The target is a DUF7683 domain-containing protein from Tellurirhabdus: MALDTEDPGPIQRVVSVFEKESSQFVKLIPLQHFSLEKYKATFDVPANDPSMHEFYEISPEHMPLFRDENIGFAFDEHIYYVECARIEKESSA

The starting binder is a nanobody: QVQLQESGGGLVQAGGSLRLSCAVSGITISGYFMYWYRQAPGKQRELVAIISSFGATKYADSAKGRFTISRDNTKNTVYLQMDNLKPEDTAVYYCNARSIYGDYWGQGTQVTVSS

The site spans several target strands and adjoining loops. It offers the aromatic rings of F18, F25, F55 and Y81, the aliphatic side chains of I11, V14 and L28, and a partly charged stretch from E83 to E88. The binder meets it with all three CDRs and with framework residues R45 and L47, numbered sequentially rather than by an antibody scheme. All structures and binding effects here are computed, not measured, and may be mistaken.

The first candidate makes S99N and I100L in CDR3, and the pair is predicted to strengthen binding. Binder I100 rests against target Q12, whereas L100 also reaches V14, L28 and P30. Leucine branches farther from the backbone, which may suit this nonpolar patch. Position 99 only grazes target L28 before and after, while binder F33 gains contact with it. The contacts point to L100, although the edits are not separated. Both enter the running best.

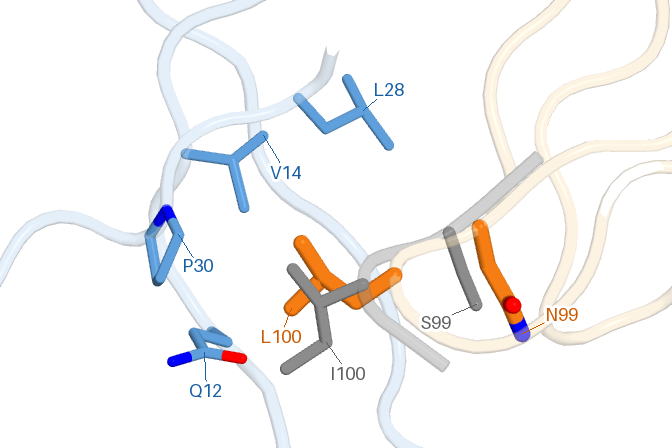
I100L and S99N near target Q12, V14, L28 and P30, with old side chains gray, new ones orange and target residues blue. Only one of the repeated predictions is pictured each time, with dashes for its possible hydrogen bonds; the text counts only contacts that most of the models share.

Combining F33L, A56I and L100I is computed to be unfavorable. In the running best, F33 of CDR1 covers target V14, L28, E83 and A85, and A56 of CDR2 lies against E54 and F55. The candidate has no reliable docked arrangement, so its contacts cannot be read. Undoing L100 or crowding position 56 could be responsible, as could the change at 33.

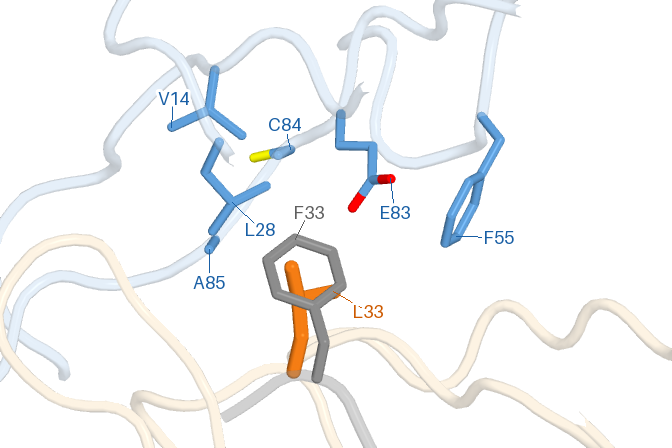
F33L beside target V14, L28, E83 and A85.

The calculation also disfavors G31Q with L100F. Binder G31 in CDR1 only brushes target R86 and E88, and the variant cannot be placed with confidence. A rigid ring may fit the V14, L28 and P30 patch less well than leucine, but the glutamine may share the blame.

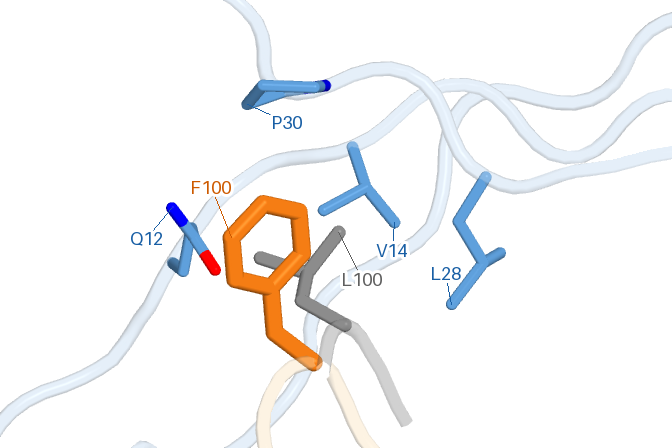
L100F beside target Q12, V14, L28 and P30.

With F54N alone, the modelled interface deteriorates sharply. This CDR2 phenylalanine nestles among target P8, I11, H53, C84, A85 and R86. A small, polar amide probably cannot replace its broad nonpolar surface, and no dependable binding geometry remains.

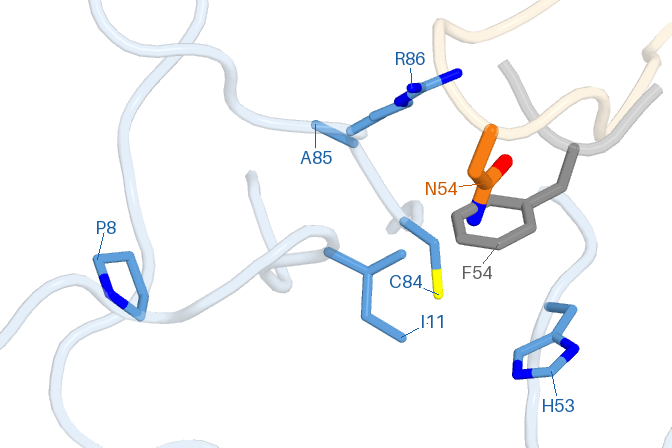
F54N among target P8, I11, H53, C84, A85 and R86.

A56D is predicted to weaken binding. The binder's alanine sets a methyl group against target E54 and F55. Aspartate would bring more bulk and a negative charge next to a glutamate, which may be why its placement becomes uncertain.

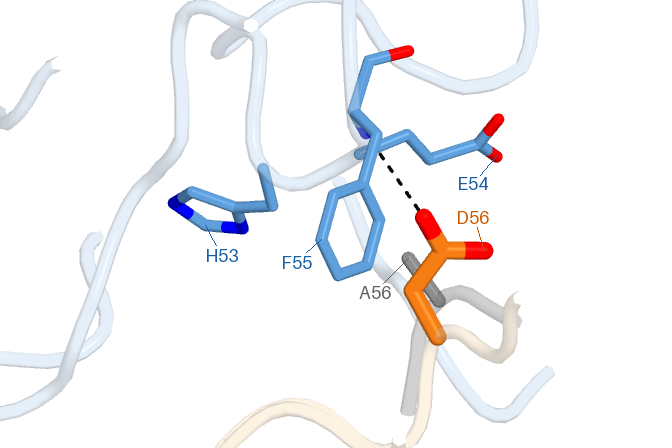
A56D beside target H53, E54 and F55.

The pair S30G and S53F is disfavored by the calculation. Binder S30 hydrogen-bonds to target E88, while S53 in CDR2 lies against R86 and hydrogen-bonds to its backbone. The edits remove both hydroxyls and put a large ring where a small residue fits. Either could explain the lack of a convincing complex.

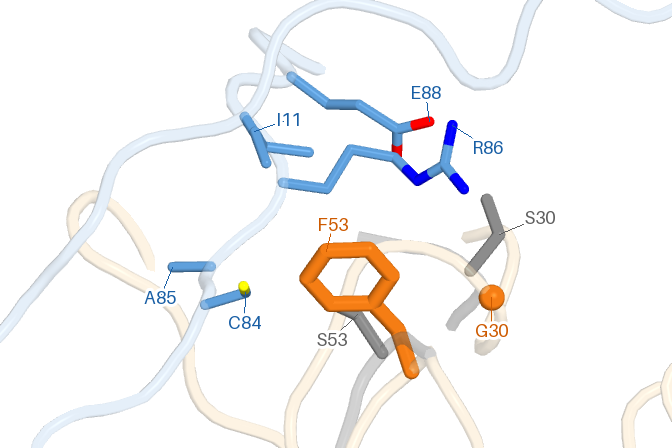
S53F and S30G near target A85, R86 and E88.

G26L leaves predicted binding essentially unchanged. Neither glycine nor leucine at this CDR1 position holds a steady contact with the target, so the added nonpolar surface has no partner. The edit is not kept.

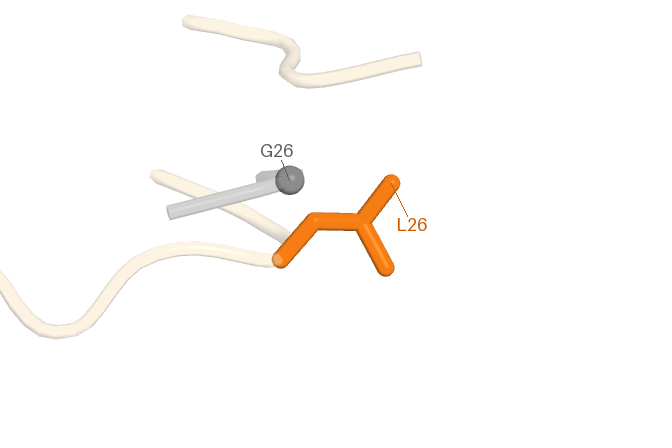
G26L, with no target residue close enough to be drawn.

Together, S30T, G31D and L100G are computed to be unfavorable. Glycine removes the side chain that covers target V14, L28 and P30, and aspartate adds negative charge near E88. Threonine retains a hydroxyl at 30, but the docking is too uncertain to show whether it still reaches E88, or to single out a cause.

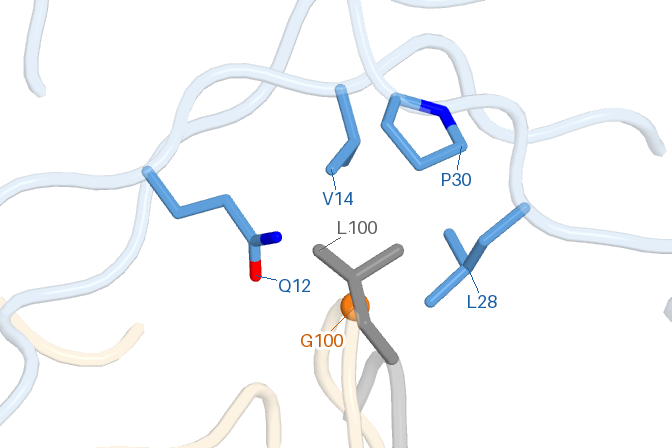
L100G beside target Q12, V14, L28 and P30.

T57L with Y101N makes no appreciable difference to the calculation. Binder T57 in CDR2 skims target E54 and F55, and leucine skims only F55. Y101 in CDR3 touches target I87 in the starting design but has no steady partner in the running best, and asparagine finds none. Both positions appear peripheral, and neither edit is carried forward.

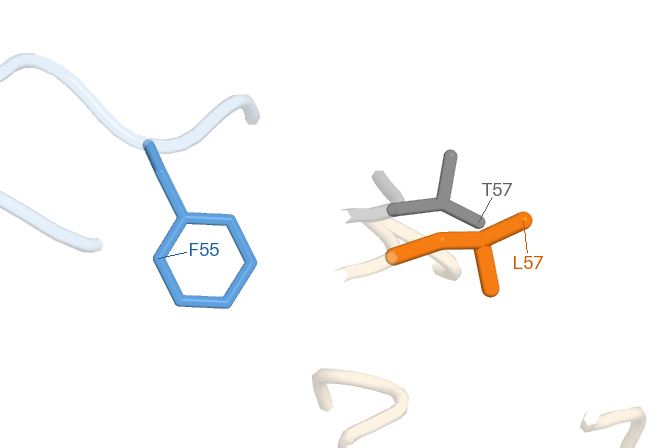
T57L beside target F55.

S52E with N99D is predicted to weaken binding greatly. Binder S52 in CDR2 sits against target F55, and N99 is only marginally in touch with L28. No trustworthy complex emerges. A long, charged side chain at 52, near target E54 and E83, is the likelier difficulty, although the aspartate is not tested separately.

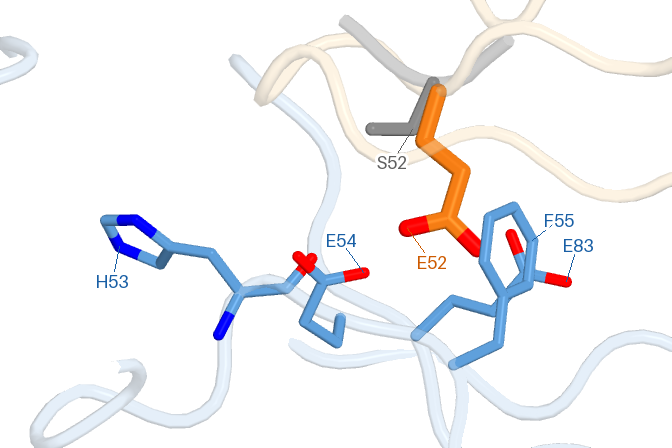
S52E, laid onto the earlier design's pose, near target H53, E54, F55 and E83.

The calculation strongly disfavors F54H. Histidine keeps a flat ring for the pocket around target I11, H53 and C84, yet the binder again fails to settle into a clear position. Taken with F54N, this suggests that the pocket needs phenylalanine's size and nonpolar character, and that aromaticity alone is insufficient.

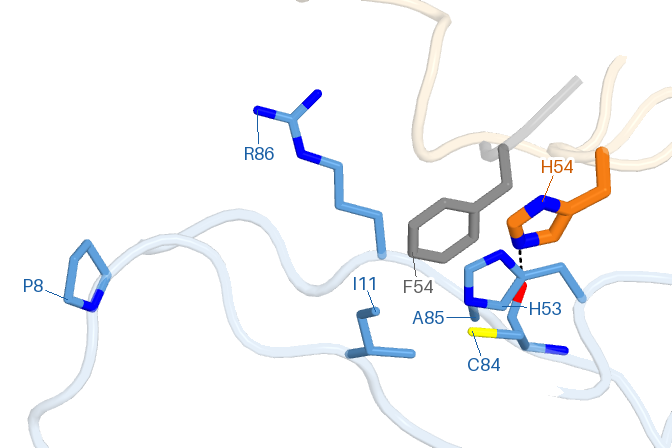
F54H among target P8, I11, H53, C84, A85 and R86.

When Y35M accompanies F54N, the modelled interface deteriorates. Binder Y35 in CDR1 lies against target F18, so the candidate gives up an aromatic pairing as well as the ring at 54. The setback is smaller than for F54N alone, but neither variant docks reliably, so this is weak evidence that methionine helps.

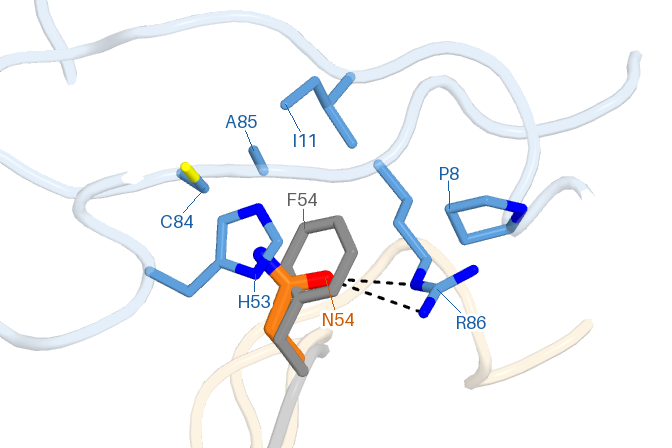
F54N, from the pair with Y35M, among target I11, H53, C84 and R86.

S52K on its own is computed to be unfavorable. Lysine might complement nearby target E83, but serine's contact with F55 gives way to an ill-defined complex. Since candidates with either charge at 52 lose ground, limited room is a plausible common explanation.

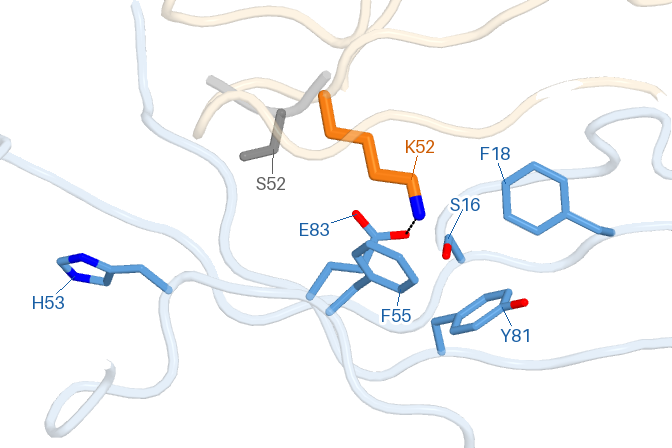
S52K near target F18, H53, F55, Y81 and E83.

G31Y is predicted to strengthen binding. Where glycine hardly reaches the target, tyrosine lies along R86, I87 and E88. Its ring can cover the nonpolar parts of these side chains while its hydroxyl tolerates polar surroundings. That gain apparently outweighs losing the hydrogen bond from binder S30 to E88 and the contact of F54 with A85. Y31 joins the running best.

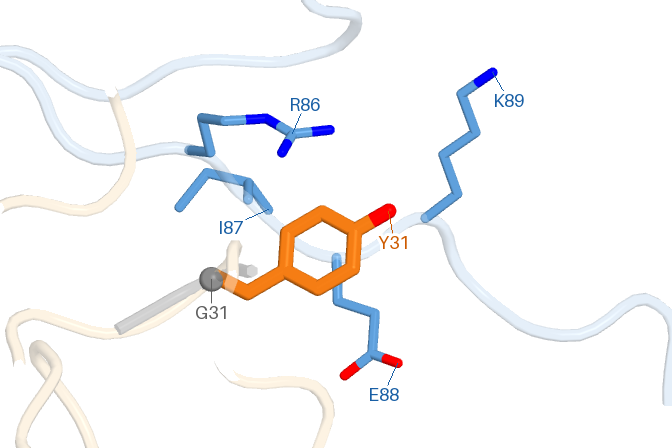
G31Y beside target R86, I87, E88 and K89.

With F33L and K58G, the modelled interface deteriorates markedly. Binder L33 keeps target L28 but loses E83 and A85. In CDR2, K58 lies across target F55 and Y81 and hydrogen-bonds to the latter, whereas glycine just grazes F55. Binder L47 picks up target S23, evidently too little compensation. Uncovering the aromatic pair is a likely cost, though the edits are not separated.

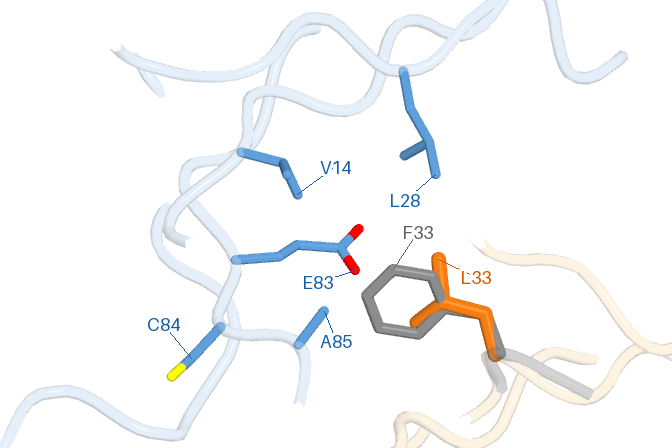
F33L beside target V14, L28, E83 and A85.

S30D with K58L is favored by the calculation. Binder L58 maintains the contact with target F55 and Y81 without lysine's hydrogen bond, suggesting that nonpolar coverage matters more here. Position 30 only brushes target R86 as either residue, so no salt bridge is evident, and binder L100 loses touch with Q12. The gain belongs to the pair, and both are kept.

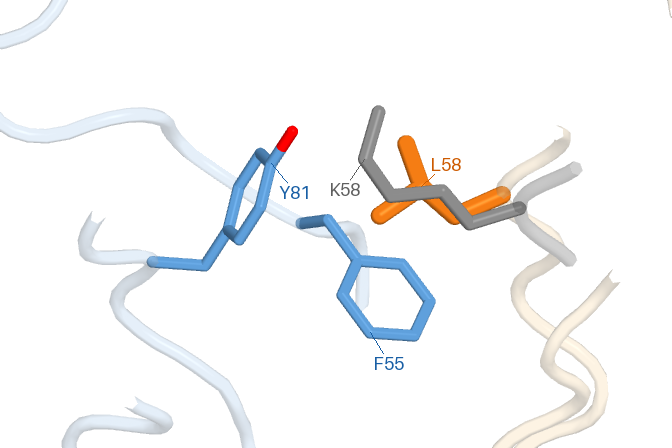
K58L beside target F55 and Y81.

The combination of T28S, D30I and F33D is computed to be favorable. Binder position 28 has no steady contact either way, and 30 still only skims target R86. D33 gives up phenylalanine's contacts with target E83 and A85 and sits close to E83, a like charge that would ordinarily repel it. Binder L47 also loses target F18. These contacts do not explain the improvement, and no single edit can be credited. All three are carried forward.

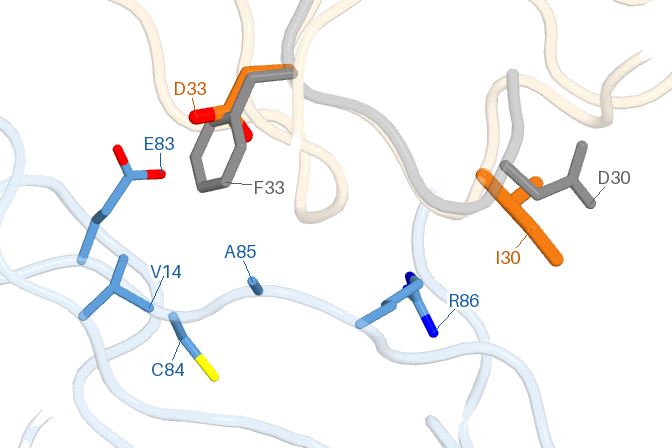
F33D and D30I near target V14, E83, A85 and R86.

This is the best design overall. It carries T28S, S30I, G31Y, F33D, K58L, S99N and I100L, has a confidently modelled interface, and is predicted to bind far better than the start: QVQLQESGGGLVQAGGSLRLSCAVSGISIIYYDMYWYRQAPGKQRELVAIISSFGATLYADSAKGRFTISRDNTKNTVYLQMDNLKPEDTAVYYCNARNLYGDYWGQGTQVTVSS

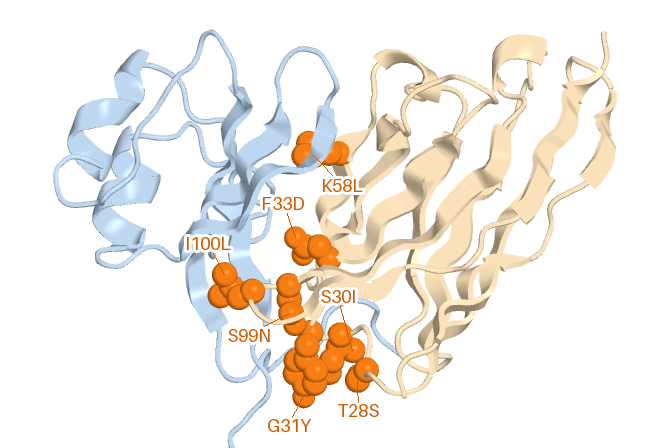
The final complex, with the target pale blue, the binder pale orange and side chains that differ from the start as orange spheres.

The predictions favor a binder that covers this target's nonpolar patches with well-fitted side chains. The clearest preferences are phenylalanine at 54, in the pocket around target I11, H53 and C84, and tyrosine at 31, along R86 to E88. Leucine at 58 against target F55 and Y81, and at 100 against V14, L28 and P30, has support from combined edits. Binder Y35, I50 and R98 cover target F18 and F25, while S53 and R45 supply hydrogen bonds to R86 and Q24.

The calculations favor keeping binder positions 52 and 56 small and uncharged beside target F55, and, less certainly, keeping serine at 53. They argue against polar replacements at 54 and probably against glycine at 58 or 100. Positions 26, 57 and 101 appear to offer little, and position 33 remains unresolved, since its aspartate beside target E83 is favored only in company with other edits.